Engineer: The target is a DUF2931 family protein from Flavobacteriales, possibly a single domain of it: MIKHFMKFFVIISIFWQLFSCEKIGTMHDNFPYSVTATSPTEYPTEVHLGFFTDAQNQLICGVPKTGMLQAGWQGDGAKGGQGGSVIPAHIDLTYVAYAEKKFYHLDADLPKEKILEAFRKGYLTQSNEIGEDGKKMMVPAHYDILTVGMAPGGMVVIWLSGNKSRVEICRLQAKETFVDKDKFMPNPDPNETQEEFFALGFKIAIPDSIKAEIEQKGIPFKLWDDYRIRYKYRFVVNAYDDKDKVTGVHNLQYSGEEDFITEISDAEKYREQGIPYNVTVEFTKYFVNIIFDDRETLSVFEELQKKHPGKPIDIVLKPTFMYKEIKVSVKCEQEEIPLTKYKVKSIAGG

The starting design is an 88-residue minibinder: MTKKRFIKDAVYSLEELLEKGFNFASALAVVLGGQDGSELLSFDEDEFVDEFEEKVIELKDEYGITEDDLEFMRDFIHDYFDYLRARR

Structure prediction before any mutation:
């Protein structure tokens, strides 16, 4: 009798959990989410097994196992078919880092209060409804994607993702482990050795230019943590017409965080944020999409902050005549350093 | 990926969770729910169920998987396909 009740309870609970994710928009503590996985584009990793559990060690959902992760540190990967709605308390994750020819295992508690607060707070996103000012209205939304980033060195980051918004929840450290290639591969070749498996994986996964960089300088293990360093900065336009101002910023940062600002009063504020990666800056009648170089930008920001500790930074956009080009520099106090490795992807408007 | 590779990957993940001591129903739900739902829907439902069960049966004696577990599994997979189609 007790055995039948427990089996019946488990079946109903699992069935109910799968279909309870259809309830969206409650403000209490039921926030449906999908899970995605990602890695640095040039240093791909791959999930062997990953899952989340609650505070009672009950399974919630898995980390998607979708092959080699190539979505990029600042992107989301393919979603699993079913996520969760219970706030996760723990992650168990095993993955391969092809550049190192190593597997990593993570067994860690999650900051569940921080996760709950981030779900409750949500963010503002753009709707299709046009407001009285002629702009698309910003409306409240809740994050609905839990993204797991896996980098070389056992470096793992978890973000909450939404539409043009992404916030870091935590940084976790995995430990090197052993996974037999025959347990990892669905159709293992009995004649392939572990070393041959790794050699082939490295050959396929790592671009030739990155192989050469690794040979000369090694794997940049600190890079992804360097991306997480926060600086107090904003974007400004330097034009002789004082009415030409930054009116909006969509900032996808190297850290994987992402913000979308649509109000002039918010765009004028300094923010504690990681260095910019892919940024769209809106002026009065123009917008500009700029790709920043990570090494140059890290170097310049670090130099300015060493010289001017605690002082805010302006990223200065200097349009040329007729807005044919945009020159970019970084200013802190009286010191201004021009950038040379950025790429202006587009200038539009008029 | 092919249906064959999809099933082998899922069954390997299921086996790993069973080895960690999770019960069959919970492990099954997590493994299938963690897969790409669009990719799962690309497969023929009845063929998928039959082929998935064939692979799970290979684990039956080692992990004590019962006939009741297999019946639950078949029903669960069919219900999950219906769930995914309703959300598409």
């Amino acid at each position: 009798m007790i055995k039948h009740f427990m089996k019946f309870f488990v079946i109903i609970s699992i069935f109910w959990q799968l279909f309870s994710c259809e309830k969206i928009g409650t403000m209490h503590d039921n926030f449906p989410y999908s899970v995605t996985a990602t890695s640095p584009t040039e240093y791909p990793t791959e999930v062997h097994l990953g899952f989340f559990t609650d505070a009672q060690n009950q399974l919630i959902c898995g980390v998607p196992k979708t092959g080699m992760l190539q979505a990029g540190w600042q992107g989301d990967g393919a979603k699993g078919g079913q996520g969760g709605s219970v706030i996760p308390a723990h992650i168990d994750l095993t993955y391969v880092a092809y550049a190192e020819k190593k597997f990593y295992h993570l067994d860690a508690d999650l900051p569940k209060e921080k996760i709950l607060e981030a779900f409750r707070k949500g963010y503002l996103t753009q709707s299709n409804e046009i407001g009285e000012d002629g702009k698309k209205m910003m409306v409240p939304a809740h994050y609905d994607i839990l993204t797991v980033g896996m980098a070389p060195g056992g470096m793992v980051v978890i973000w909450l993702s939404g539409n043009k918004s992404r916030v870091e929840i935590c940084r976790l450290q995995a430990k090197e482990t052993f996974v037999d290639k025959d347990k990892f591969m669905p159709n293992p070749d009995p004649n392939e050795t572990q070393e041959e498996f790794f050699a082939l994986g490295f050959k396929i996964a790592i671009p030739d230019s990155i192989k050469a960089e690794i040979e000369q300088k090694g794997i940049p293990f600190k890079l992804w943590d360097d991306y997480r360093i926060r600086y107090k900065y904003r974007f400004v336009v330097n034009a002789y017409d004082d009415k030409d101002k930054v009116t909006g910023v969509h900032n996808l940062q190297y850290s994987g965080e992402e913000d979308f600002i649509t109000e002039i009063s918010d765009a004028e504020k300094y923010r504690e944020q990681g260095i910019p990666y892919n940024v769209t800056v809106e002026f009065t009648k123009y917008f500009v999409n700029i790709i920043f170089d990570d090494r140059e930008t890290l170097s310049v920001f670090e130099e300015l902050q060493k010289k001017h500790p605690g002082k805010p930074i302006d990223i200065v956009l200097k349009p040329t005549f007729m807005y044919k080009e945009i020159k970019v520099s970084v200013k802190c106090e009286q010191e201004e350093i021009p950038l040379t490795k950025y790429k202006v992807k587009s200038i539009a408007g008029g | 990926m092919t249906k064959k590779r999809f099933i082998k990957d899922a069954v390997y993940s299921l086996e790993e969770l069973l080895e960690k001591g999770f019960n069959f129903a919970s492990a099954l739900a997590v493994v299938l729910g963690g897969q790409d739902g669009s990719e799962l829907l690309s497969f023929d439902e009845d063929e998928f169920v039959d082929e998935f069960e064939e692979k799970v049966i290979e684990l039956k004696d080692e992990y004590g998987i019962t006939e009741d577990d297999l019946e639950f599994m078949r029903d669960f997979i069919h219900d999950y396909f219906d769930y995914l189609r309703a959300r598409r």

Where does it sit?

Analyst: Nothing here is measured; all structures and effects on binding are a model's predictions. The binder's first two helices and the loop between them rest against the target's Leu49, Phe51, Leu59, Cys61 and Pro186. Its backbone also hydrogen-bonds to a target loop at Gly81 and Gln82.

Engineer: The first candidate is Y12N in helix 1, where Tyr12 grazes the target's Lys183 and Met185. Does it bind more tightly or more loosely than the starting design?

Analyst: Far more tightly, by prediction, so it becomes the running best. Asn12 brushes the same residues plus Pro186, and binder Glu16 gains packing and a hydrogen bond with target His48. Removing a bulky, little-used ring may let the helix settle better.

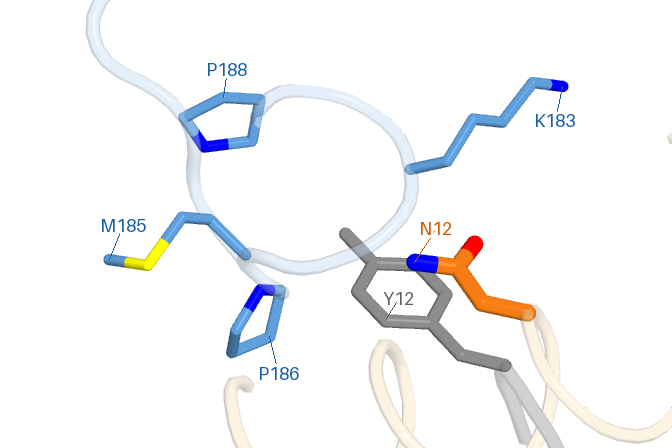
Y12N is shown with the old side chain gray, the new one orange, and target Lys183, Met185, Pro186 and Pro188 blue. Here and below, any dashes link polar atoms that lie close in one sampled model; the discussion ignores those that don't recur across predictions.

Engineer: In helix 5, Tyr80 lightly touches target Phe15, Gly81 and Gln82. Does Y80H make the binder stickier?

Analyst: No, it is predicted to be less sticky. His80 holds no steady contact with the target, perhaps because the smaller ring cannot reach it.

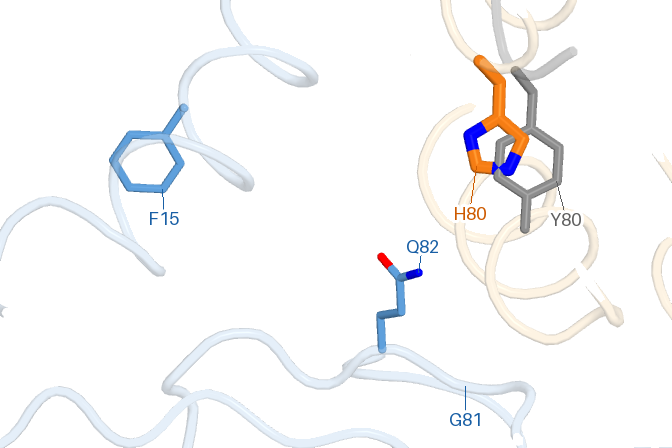
Y80H is shown with target Phe15, Gly81 and Gln82.

Engineer: Asp9 in helix 1 packs against target Lys65 and forms a salt bridge with it, while Asp68 in helix 5 pairs with target Lys3. Are D9L and D68T together deleterious to binding?

Analyst: No, they are computed to be about neutral, and the running best stands. The binder shifts, Leu9 lies against target Pro186, and Thr68 has no lasting partner. New nonpolar contact may offset the lost salt bridges, though the mutations cannot be judged separately.

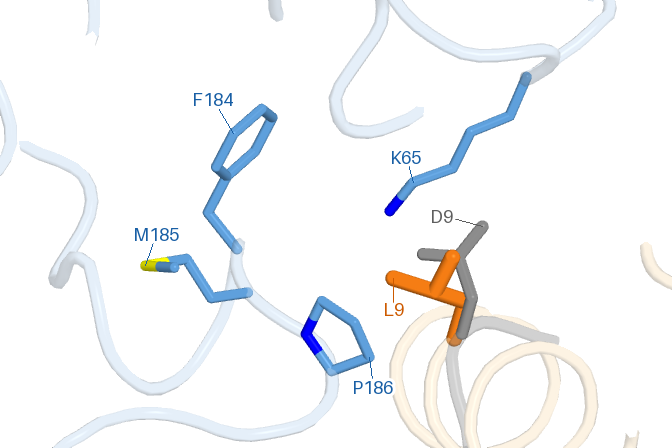
D9L is shown with target Lys65, Phe184, Met185 and Pro186.

Engineer: Ser26 in helix 2 just reaches target Leu59, and Phe76 in helix 5 skims target Ile11 and Ile14. Does combining S26V with F76L compromise binding?

Analyst: Yes, predicted binding suffers severely. Val26 packs against target Phe19 and Leu59, Leu76 grazes target Ile12, and binder Phe72 picks up target Phe15. These contacts do not explain so large a loss, and neither mutation can be singled out.

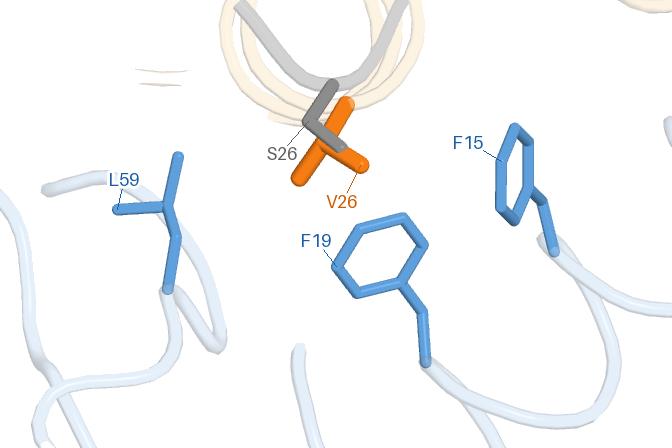
S26V is shown with target Phe15, Phe19 and Leu59.

Engineer: Leu84 in helix 5 makes faint contact with target Gly81. How does L84M affect the bound state?

Analyst: The modelled bound state is destabilised, although Met84 rests more fully on Gly81. Ordering the flexible methionine may cost more than that contact returns.

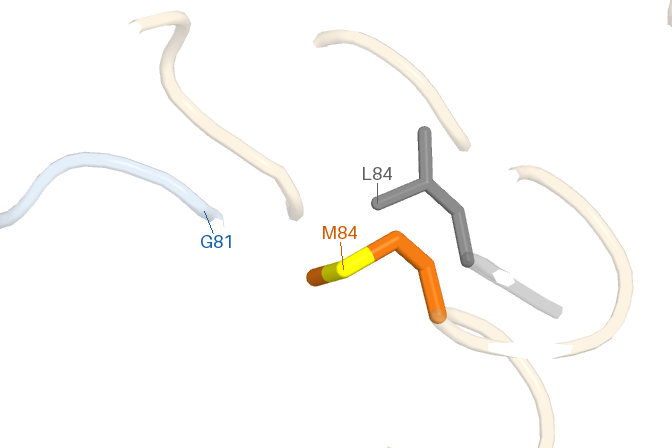
L84M is shown with target Gly81.

Engineer: Gly33 in helix 2 makes backbone hydrogen bonds with target Gly81 and Gln82. Is the G33T candidate tighter or looser than the running best?

Analyst: Looser, in the prediction. Thr33 keeps those bonds and packs against Gln82, while binder Arg5 meets target Asn187. A branched side chain may strain this close approach of two backbones.

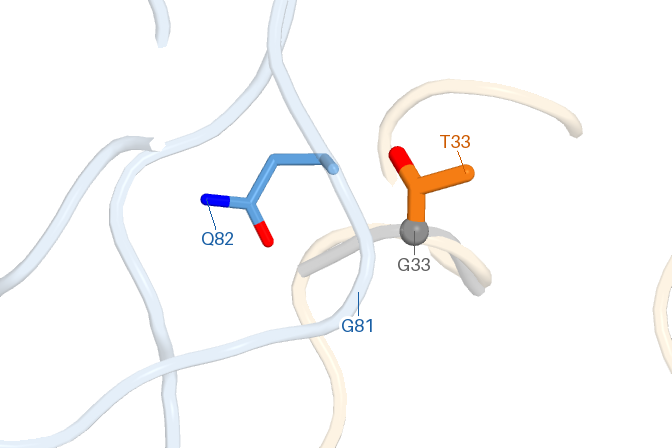
G33T is shown with target Gly81 and Gln82.

Engineer: Glu16 in helix 1 lies against target His48 and Leu49, hydrogen-bonding to the histidine. Does E16L make the binder stickier?

Analyst: No, it is expected to be about equally sticky, so Glu16 stays. Leu16 keeps the packing without the hydrogen bond, and binder Glu19 gains a salt bridge to target Lys183, which may compensate.

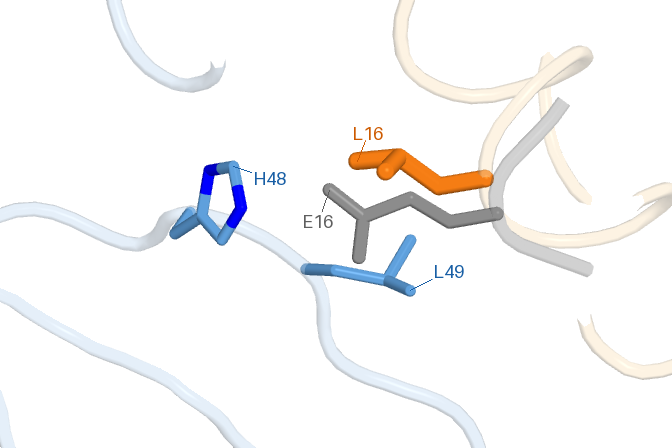
E16L is shown with target His48 and Leu49.

Engineer: In helix 5, Phe72 rests on target Val10, and Phe76 only brushes target Ile11 and Ile14. Is the pair F72V and F76I deleterious?

Analyst: No, it is predicted to be advantageous, and both mutations join the running best. Val72 packs against Ile11, and Ile76 against Ile14. Compact aliphatic side chains seem to mesh with these target isoleucines better than the two rings do, though this candidate cannot apportion the credit.

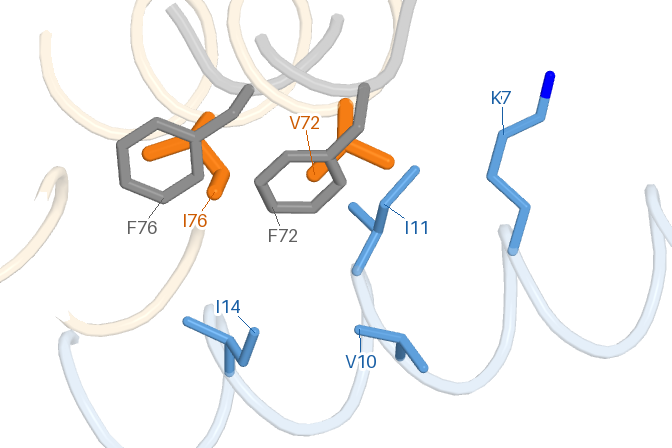
F72V and F76I are shown with target Lys7, Val10, Ile11 and Ile14.

Engineer: Asp79, also in helix 5, sits against target Phe15. Does D79P compromise binding?

Analyst: Yes, computed binding weakens. Pro79 still meets Phe15, and binder Leu17 gains contact with target Leu49. Proline lacks the amide hydrogen that helical bonding needs, so it probably disturbs the helix.

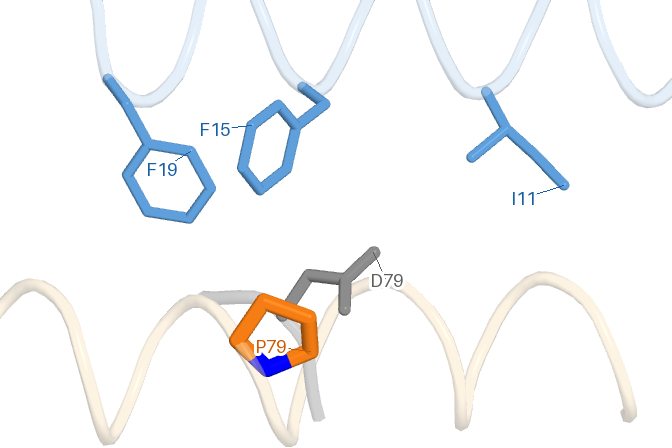
D79P is shown with target Ile11, Phe15 and Phe19.

Engineer: V72F restores the ring in helix 5, where Val72 now contacts target Ile11. What is its impact on the bound state?

Analyst: The model has it destabilised. Phe72 also contacts Ile11, and binder Tyr83 gains a hydrogen bond to target Gln82, but binder Glu71 loses its salt bridge to target Lys7. This isolates position 72: alongside Ile76, valine is preferred, plausibly because it fits more easily.

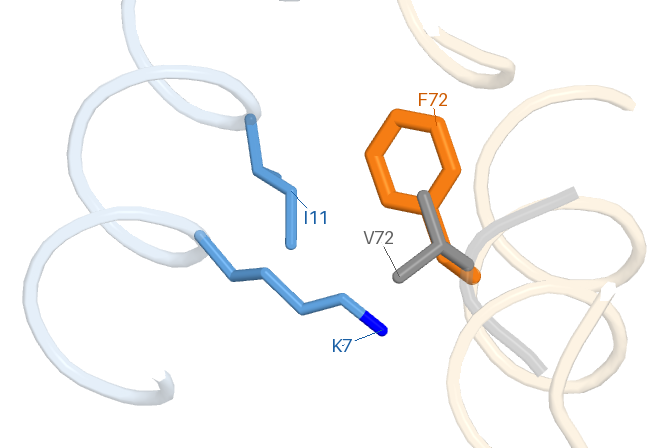
V72F is shown with target Lys7 and Ile11.

Engineer: Ala27 in helix 2 has a glancing contact with target Leu59. Does A27Y give a tighter or a looser binder?

Analyst: A far looser one, by prediction. The model cannot place the binder with confidence, so there are no new contacts to interpret. Tyrosine may be too large for the space, disrupting the interface or the binder's own fold.

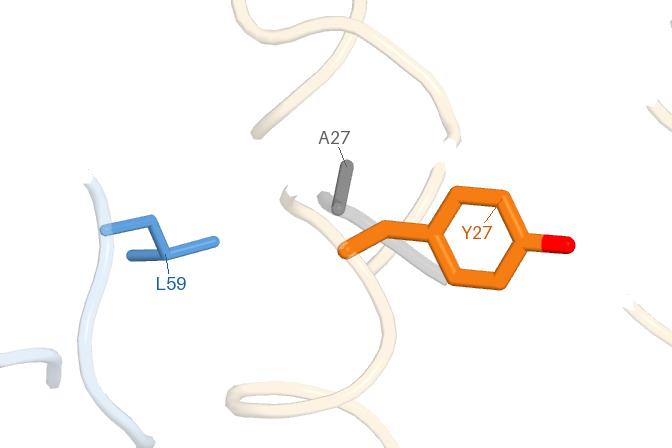
A27Y is shown with target Leu59.

Engineer: Val30 in helix 2 nestles against target Leu59 and Cys61. Is the binder stickier with V30I?

Analyst: No, it is modelled as less sticky. Ile30 has the same partners, and binder Leu17 adds contact with target Leu49. The contacts show no clear cause, though the extra carbon may crowd a spot that valine already fills.

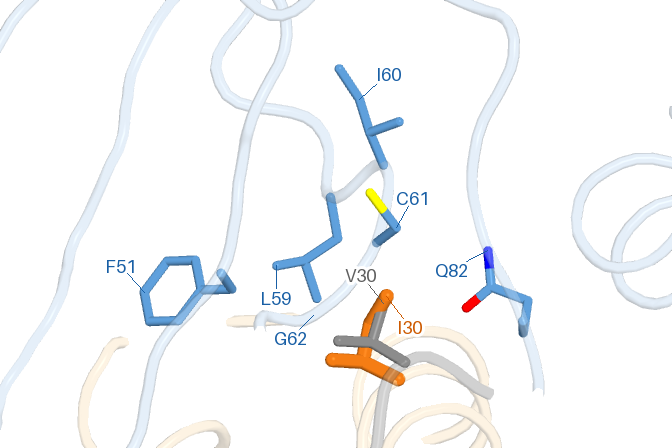
V30I is shown with target Phe51, Leu59, Ile60, Cys61, Gly62 and Gln82.

Engineer: In the running best, Tyr80 of helix 5 skims target Gly81 and Gln82. Is Y80K deleterious?

Analyst: Yes, the predicted effect is deleterious. Lys80 finds no stable partner, and binder Glu71, Asp79 and Tyr83 lose their contacts with target Lys7, Phe15 and Phe19, respectively. Together with the histidine result, this suggests that tyrosine helps position helix 5.

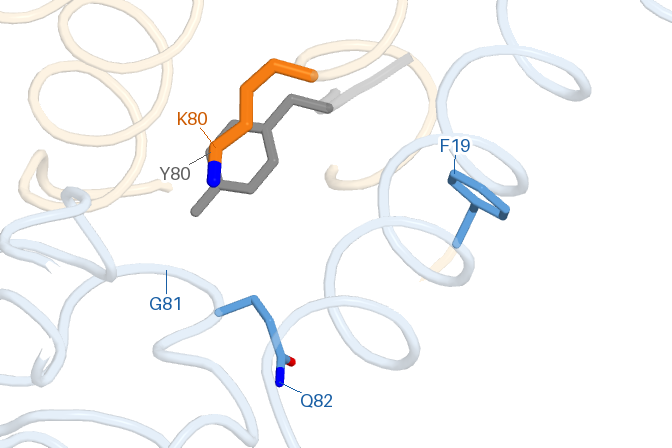
Y80K is shown with target Phe19, Gly81 and Gln82.

Engineer: Gly34 in helix 2 shares a backbone hydrogen bond with target Lys65. Does G34A compromise binding relative to the running best?

Analyst: No, it is a predicted improvement and is kept. Ala34 retains the bond and packs against target Gly62, although binder Glu71 loses its salt bridge to target Lys7. The methyl group probably fills a small gap and may also steady the helix.

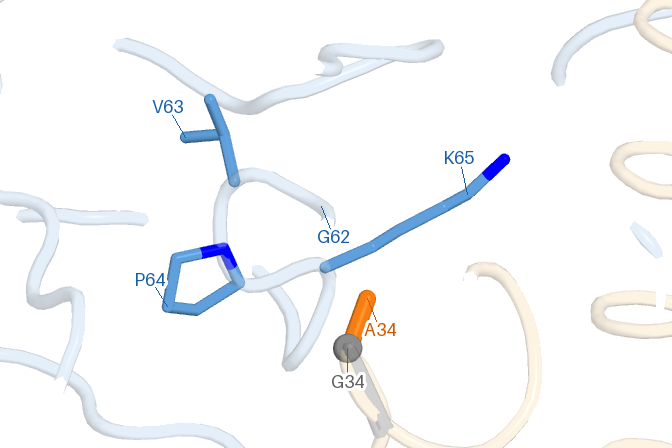
G34A is shown with target Gly62, Val63, Pro64 and Lys65.

Engineer: Which design is best overall?

Analyst: The one carrying Y12N, G34A, F72V and F76I. Its interface is modelled with confidence, and it is predicted to bind far better than the start: MTKKRFIKDAVNSLEELLEKGFNFASALAVVLGAQDGSELLSFDEDEFVDEFEEKVIELKDEYGITEDDLEVMRDIIHDYFDYLRARR

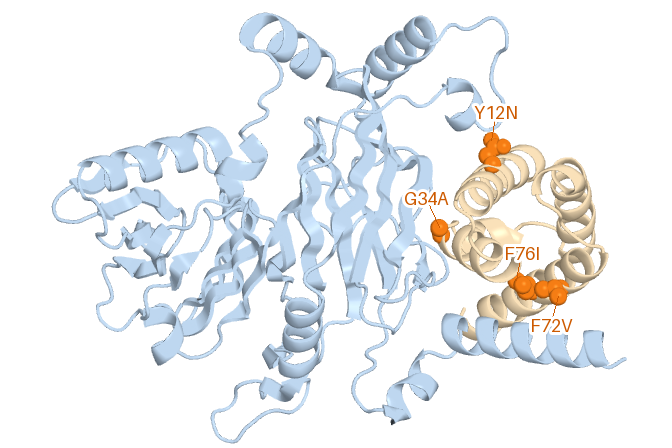
The final complex is shown with the target pale blue, the binder pale orange, and the side chains that differ from the start as orange spheres.

Engineer: What does this target want from a binder?

Analyst: The predictions favor nonpolar cover for the target's strands, with binder Leu17 and Phe22 on Phe51, and Val30 on Leu59 and Cys61. Binder residues 33 to 35 add backbone hydrogen bonds to target Lys65, Gly81 and Gln82. Binder Asp9, Glu16 and Lys20 supply polar contacts to target Lys65, His48 and Asp92, although candidates with leucine at 9 or 16 come out about even.

Modest side chains are favored at several binder positions: asparagine at 12, glycine at 33, alanine at 34, and valine at 72 alongside isoleucine at 76. Beside the target's Gly81 loop, tyrosine is preferred at 80 and leucine at 84. The predictions argue against added bulk at 27, 30 or 33, proline at 79, and S26V combined with F76L. Several disfavored candidates gain contacts, so a comfortable fit appears to matter more than touching more of the target.